The surface this nanobody is modelled to cover is a patchwork: a short strand near the target's N terminus, parts of several helices, and the loops beside them. The target is an RNA polymerase sigma factor 70 region 4 type 2 domain-containing protein from Bacillota, and the sequence used may be just one domain of it.

Target sequence: MGLLQHGETIHPVLDSLCIRTIYNFSYRLSGDRKVAEGVTEEVLLMHLAHQEDDVFLLKHAWEDFLKYDGCLESTGEDRVQQALLALDPELRCAVILRDVLGCSYQEISLILDKSETEVAHLISKGRRGLGKS

Starting nanobody (VHH) sequence: QVQLVETGGGLVQAGGSLRLSCAASGSTDRVPAMGWFRQAPGKEREFVATIGRITGSAYYADSVKGRFTISRDNGKNMVYLQMHSLKPEDTAIYYCAAFETYNGRDVEGVDYWGQGTQVTVSS

Folding the sequences together gives this model.
């Protein structure tokens, strides 16, 4: 990507990868486009203010998503997305962090505030849940 | 076992711009963060910028904030440092760095170093 080509915007903006990654994470958690947009916006405003690392951003996205749990409007057309939504939220989050985003067990441990042993159990259980879909 | 190779250094006049590149190879999927450090003549190596592997979130030293931009190409294991408004004080050897455990910001936390590339800013 080059510099923005001027007009009224001459400063660097947030990297589009960061925006897409937070959105993808939030969408896979919720299956709800409006929830994913809301979580992404709030997390990125925080990042602009504080320049947070990967773990902190993903942890905040997870915590913010939980505020919407029970209010989701998912279309669920994608079989993989439907299988994810059938998992309990912690199992879903662990599998997404590991298998979609490529986070290490240590990173997931920090995001979910659980031991690496607990993370391993969540991932194993979540993967078994997806295999039945 | 990560290898880092920097390119893009050179001589530039004050106020100018330069873009450094770092190519990473080896076991890069286990490196949560990469970044840049620099060492001016007679001084200790200091943090410049770091970028996260997963989200691409970036953190900068106060001395370069607003003038330097770190970025990465996900598919190519490349990390870049775009430098604008360069000052003679930016003259240093710039080192690419990789971290195995965290987004690190100090020298002791770096697990892999590149060979360095010289940036010289003349007045």
């Amino acid at each position: 990507m080059g510099l923005l080509q001027h007009g009224e915007t001459i400063h660097p903006v947030l990297d589009s990868l960061c925006i897409r990654t937070i959105y993808n994470f939030s969408y896979r958690l919720s299956g709800d486009r409006k929830v994913a947009e809301g979580v992404t916006e709030e997390v990125l405003l925080m990042h602009l203010a504080h320049q947070e690392d990967d773990v902190f951003l993903l942890k905040h996205a997870w915590e913010d998503f939980l505020k919407y749990d029970g209010c989701l409007e998912s279309t669920g057309e994608d079989r993989v997305q439907q299988a994810l939504l059938a998992l309990d939220p912690e199992l879903r989050c662990a599998v997404i962090l590991r298998d979609v985003l490529g986070c290490s067990y240590q990173e997931i441990s920090l995001i979910l505030d659980k031991s690496e042993t607990e993370v391993a159990h969540l991932i194993s259980k979540g993967r078994r849940g997806l295999g039945k879909s | 076992q990560v290898q880092l190779v920097e390119t893009g250094g050179g001589l530039v006049q004050a106020g100018g711009s330069l873009r450094l590149s770092c190519a990473a190879s080896g076991s890069t999927d286990r490196v949560p963060a990469m970044g840049w450090f620099r060492q001016a003549p007679g001084k200790e190596r200091e943090f410049v910028a770091t970028i996260g592997r997963i989200t691409g979130s970036a953190y900068y030293a106060d001395s370069v904030k607003g003038r330097f931009t770190i970025s990465r190409d996900n598919g190519k294991n490349m990390v870049y440092l775009q430098m604008h408004s360069l000052k003679p004080e930016d003259t240093a050897i710039y080192y690419c760095a990789a971290f195995e455990t965290y987004n690190g910001r100090d020298v002791e936390g770096v697990d892999y170093w590149g060979q360095g590339t010289q940036v010289t800013v003349s007045s």

Nothing here is measured; every structure and every effect on binding is a computed prediction. Residues are numbered sequentially along each chain, not by an antibody scheme. A script picks changes in the nanobody's binding loops, CDR1, CDR2 and CDR3, and each mutant is compared with the current lead, the best design so far. At first that is the starting nanobody, which cannot be placed on the target with confidence.

What happens with T101P, which puts a rigid proline into CDR3?

Result: Predicted affinity is lower, and the change is dropped. Proline restricts the backbone and removes its amide hydrogen, but neither design has a reliable pose, so no contact can be blamed.

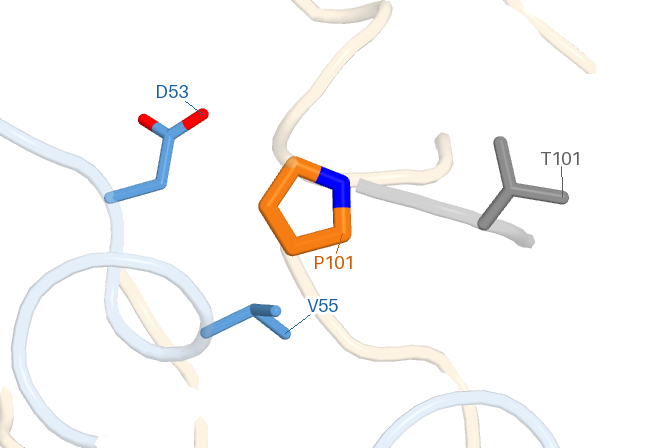
T101P near target D53 and V55, with the old side chain in gray, the new one in orange and target residues in blue. The close-ups each come from a single predicted structure, whose polar contacts are dashed; a bond that most other predictions lack is treated as absent in the text.

How does S57R+V110A fare, with a positive charge added to CDR2 and a smaller side chain in CDR3?

Result: Predicted binding is reduced, so neither change is kept. The placement is still uncertain, and this mutant alone cannot tell us which change is responsible.

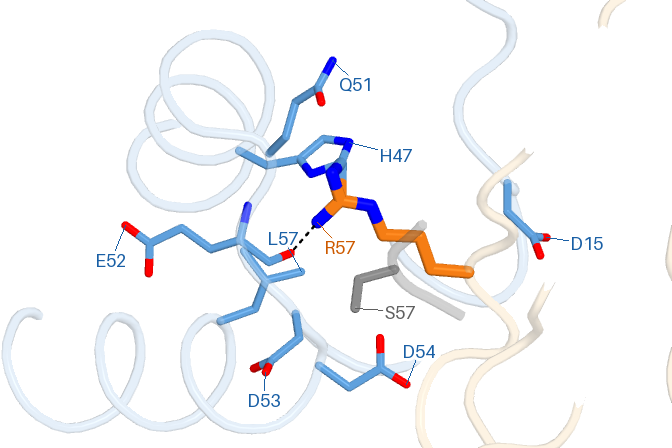
The S57R change of the pair, with target residues including D15, H47, E52, D53 and D54.

What does I54Y do by bringing an aromatic ring into CDR2?

Result: It is predicted to diminish binding and is set aside. Tyrosine is bulkier and more polar than isoleucine, though without a dependable pose we cannot say what it meets.

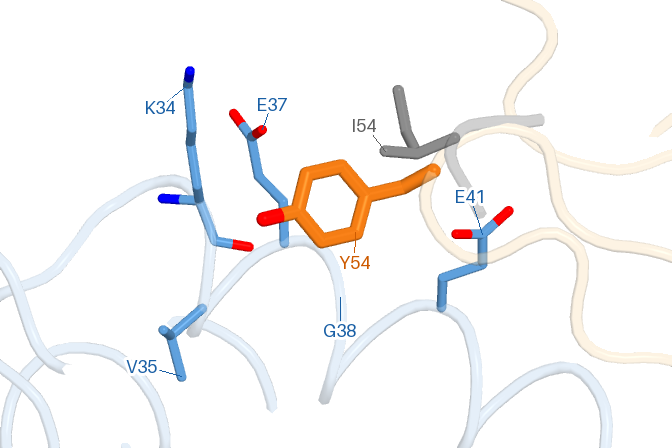
I54Y shown with target K34, V35, E37, G38 and E41.

And I54T, a small polar residue at the same position?

Result: Predicted affinity is again lower than that of the starting nanobody. Threonine keeps isoleucine's branching but offers less hydrophobic surface. There are no trustworthy contacts to show whether that is the cause.

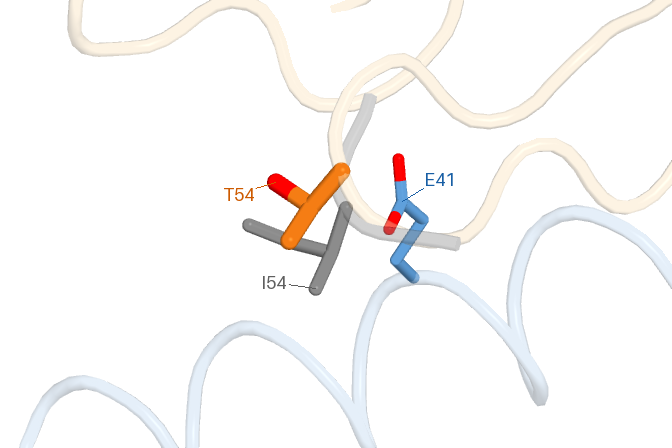
I54T shown with target E41.

What is the effect of S57D, which gives CDR2 a negative charge?

Result: This mutant also has reduced predicted binding and is discarded. Its position on the target is unresolved, so charge repulsion would be only a guess.

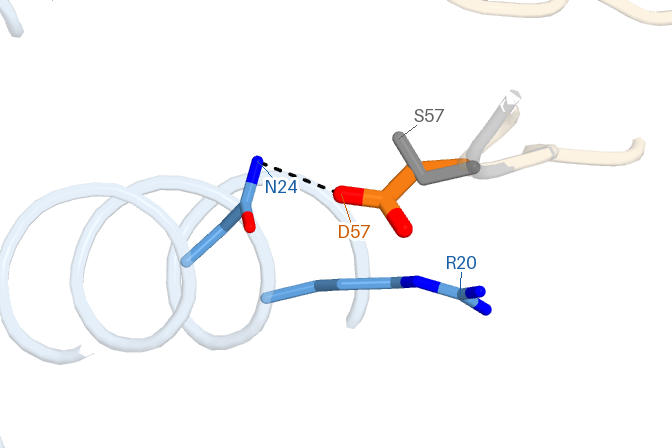
S57D with target R20 and N24.

What if Y102D exchanges an aromatic ring in CDR3 for a short acid?

Result: The exchange lowers predicted affinity, and the tyrosine stays. A broad packing surface is removed, but neither model is certain enough to identify a lost interaction.

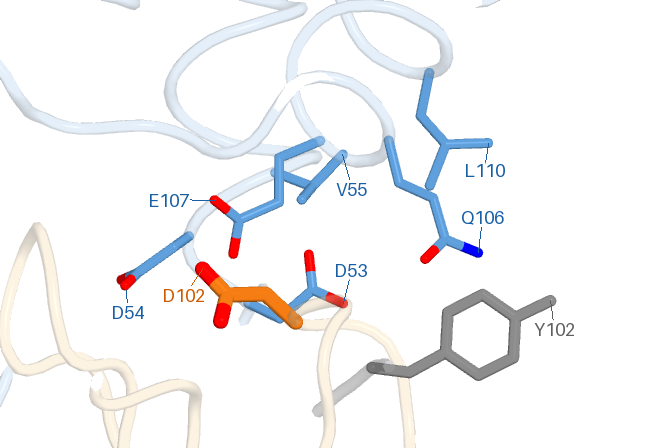
Y102D with target D53, D54, V55, Q106, E107 and L110.

How does S57R behave on its own?

Result: Predicted binding is reduced, and the starting nanobody remains the current lead. The CDR2 arginine is thus unfavorable even without V110A, whose own effect stays unknown. Since both charges fare worse than serine here, size or hydrogen bonding may matter more than charge, although the poses are too doubtful to confirm it.

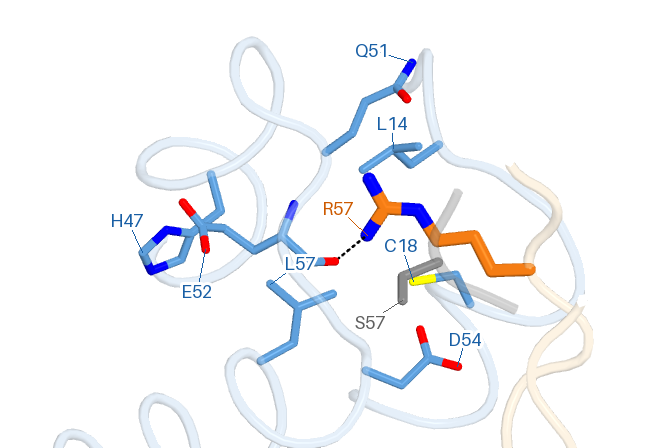
S57R alone, with target residues including C18, H47, Q51, E52 and D54.

What comes of G52A, which adds a single methyl group to CDR2?

Result: Predicted affinity is lower, so glycine is retained. Glycine fits tight spaces and allows unusual backbone angles. Either could matter, but the mutant has no settled pose to inspect.

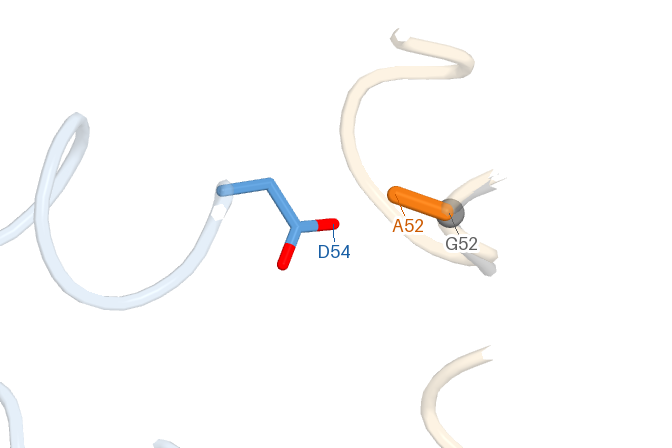
G52A shown with target D54.

What about G52P, which locks the same position into a ring?

Result: Proline, too, is predicted to diminish binding and is not kept. Docking remains uncertain, so contacts offer no explanation, but the outcome fits a loop that prefers glycine here.

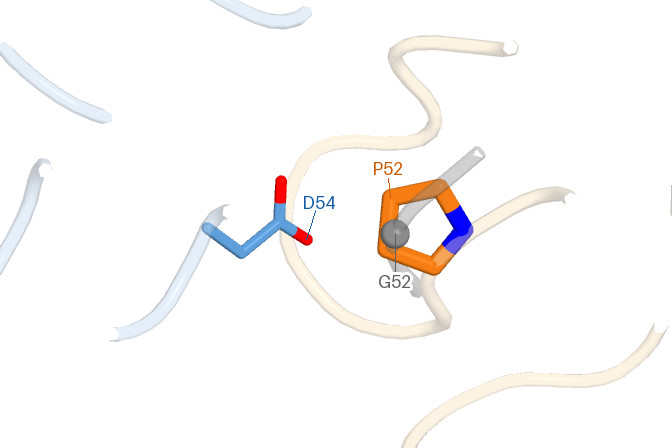
G52P shown with target D54.

What does T55I do by replacing a hydroxyl in CDR2 with more hydrocarbon?

Result: Predicted affinity is higher, and this mutant becomes the current lead. Where the threonine version had no reliable placement, the nanobody now takes a defined pose. Its I55 nestles against target C18, I22, D54, L57 and L58, while its backbone forms a hydrogen bond to target D54.

Apart from the aspartate, these helical residues make a hydrophobic patch. Isoleucine probably suits it because it covers nonpolar surface without the cost of burying a hydroxyl.

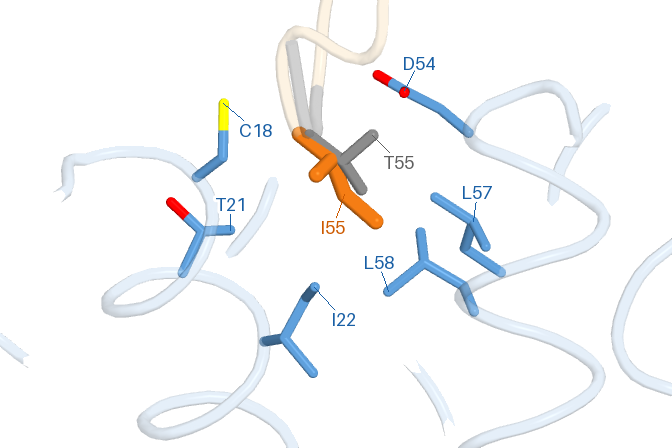
T55I among target C18, T21, I22, D54, L57 and L58.

With T55I in place, how does G52N, a polar amide in CDR2, turn out?

Result: Predicted binding is sharply reduced, and the change is rejected. In the current lead, the nanobody's G52 only grazes target D54; with asparagine, the defined pose is lost.

Alanine, proline and asparagine have now all done worse than glycine. A reasonable inference is that a side chain here crowds the interface or distorts the loop, so even a residue with little direct contact can be hard to replace.

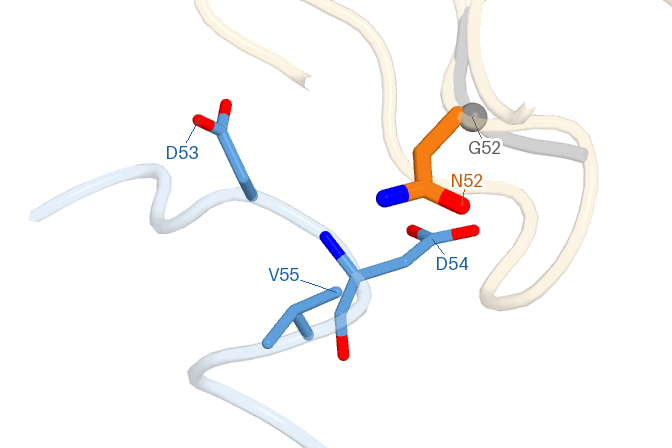
G52N with target D53, D54 and V55.

What follows from P32A+R105W, which removes a proline from CDR1 and swaps a charge for a large ring in CDR3?

Result: The modelled interface improves, and both changes join T55I in the current lead. Nanobody position 32 brushes target E107 both before and after. At position 105, arginine's salt bridge with target D53 gives way to tryptophan packing against the same residue.

The pose also shifts. Nanobody F47 and Y59 gain packing against target I10, and nanobody I54 against target D54. Meanwhile nanobody Y59 loses a hydrogen bond to the backbone of target Q51, and nanobody Y102 no longer rests on target V55. The new packing may outweigh these losses, but because the changes arrive together, neither can take the credit alone.

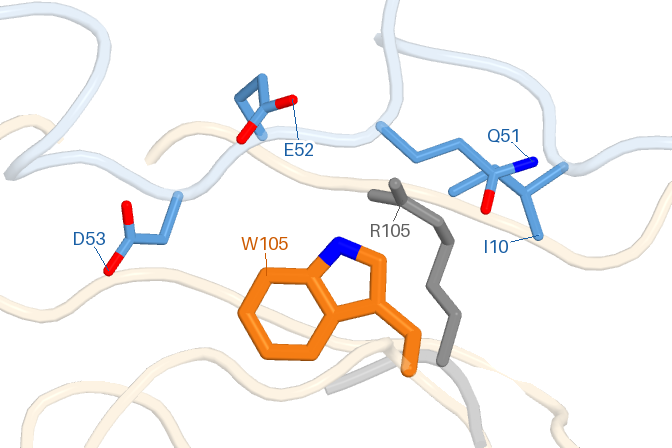
The R105W change of the pair, with target I10, Q51, E52 and D53.

What happens when T101S trims a methyl group from CDR3?

Result: Predicted binding is essentially unchanged, and the current lead keeps its threonine. Neither residue makes a persistent contact with the target. The earlier loss with proline at this position may therefore reflect backbone restriction, which serine does not impose.

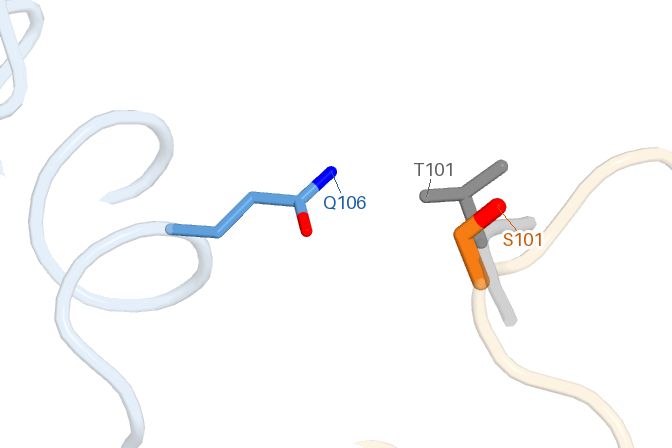
T101S shown with target Q106.

How does I54V fare, shortening a hydrophobic side chain in CDR2 by one carbon?

Result: The modelled interface deteriorates, so isoleucine stays. The nanobody's I54 lies against target D54, L58 and C103. Valine preserves the backbone hydrogen bond to target D54 and the contacts with L58 and C103, but trades packing on D54 for packing on target L101. The smaller side chain presumably fills this space less well.

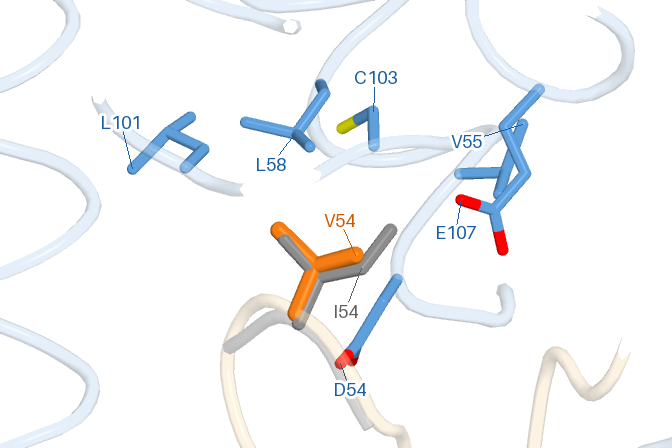
I54V with target D54, V55, L58, L101, C103 and E107.

And I54E, which puts a carboxylate there?

Result: Predicted affinity is far lower, and the current lead stands. Isoleucine's packing and backbone hydrogen bond give way to a model with no dependable placement. Glutamate would probably bring a charge against target L58 and C103, close to the like charge of target D54. Together with the tyrosine, threonine and valine results, this suggests a site that favors an aliphatic side chain of isoleucine's size.

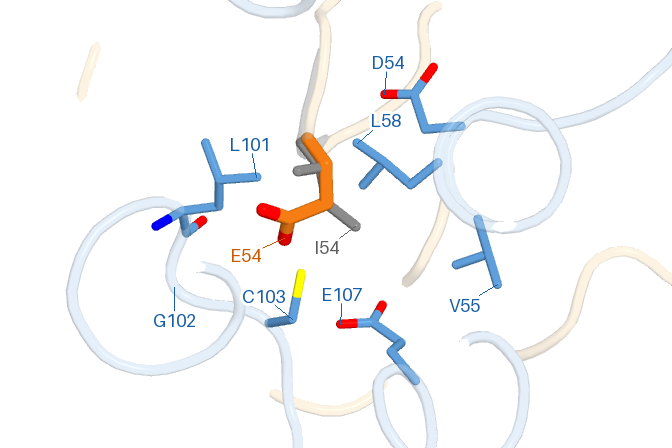
I54E with target residues including D54, L58, L101, C103 and E107.

What is the effect of A58L, which lengthens a nonpolar side chain in CDR2?

Result: It is predicted to boost binding greatly, and the mutant becomes the current lead. The nanobody's A58 already shares a backbone-to-backbone hydrogen bond with target V13. Leucine keeps that bond and adds packing against target V13 and D15. The backbone pairing likely holds this position where a longer side chain can cover surface that alanine cannot reach.

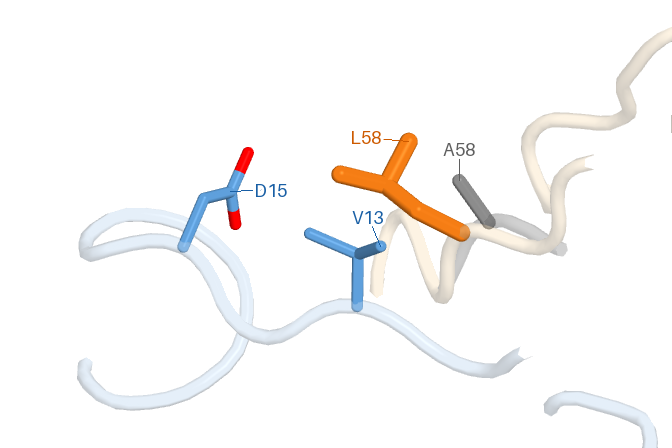
A58L beside target V13 and D15.

The best design overall is this last mutant, P32A+T55I+A58L+R105W. Its predicted binding is far better than that of the starting nanobody, and its interface is modelled with confidence.

Final nanobody sequence: QVQLVETGGGLVQAGGSLRLSCAASGSTDRVAAMGWFRQAPGKEREFVATIGRIIGSLYYADSVKGRFTISRDNGKNMVYLQMHSLKPEDTAIYYCAAFETYNGWDVEGVDYWGQGTQVTVSS

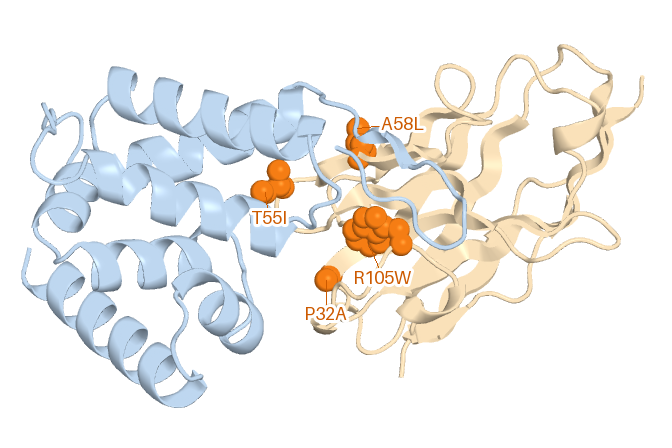
The whole final complex, with the target in pale blue, the nanobody in pale orange and the side chains that differ from the start as orange spheres.

The predictions favor a binder whose CDR2 wraps around target D54. The backbone of nanobody residues 53 to 57 hydrogen bonds to that aspartate, as does the small hydroxyl side chain of S57. Beside this polar center, the target suits aliphatic side chains: isoleucine at nanobody position 55 for target C18, I22, L57 and L58, isoleucine at 54 for target L58, L101 and C103, and leucine at 58 for target V13 and D15. Nanobody R53 adds a salt bridge with target E107.

The modelled interface continues along the target's N-terminal strand. Nanobody Y60 and D62 pair backbone to backbone with target H11 and T9, respectively, while the aromatic nanobody residues F47 and Y59 cover target I10. In CDR3, Y102 and W105 lie against target D53. Most of these positions were never varied, and W105 is supported only in combination with A32.

The predictions argue against replacing the nanobody's glycine at 52, and against shortening its I54 or making it polar, charged or aromatic. More tentatively, since the evidence comes from uncertain poses, they disfavor a charge at 57, proline at 101 and aspartate at 102. What they favor most clearly is well-fitted hydrophobic bulk at 55 and 58, on a CDR2 whose backbone can still hydrogen bond to the target.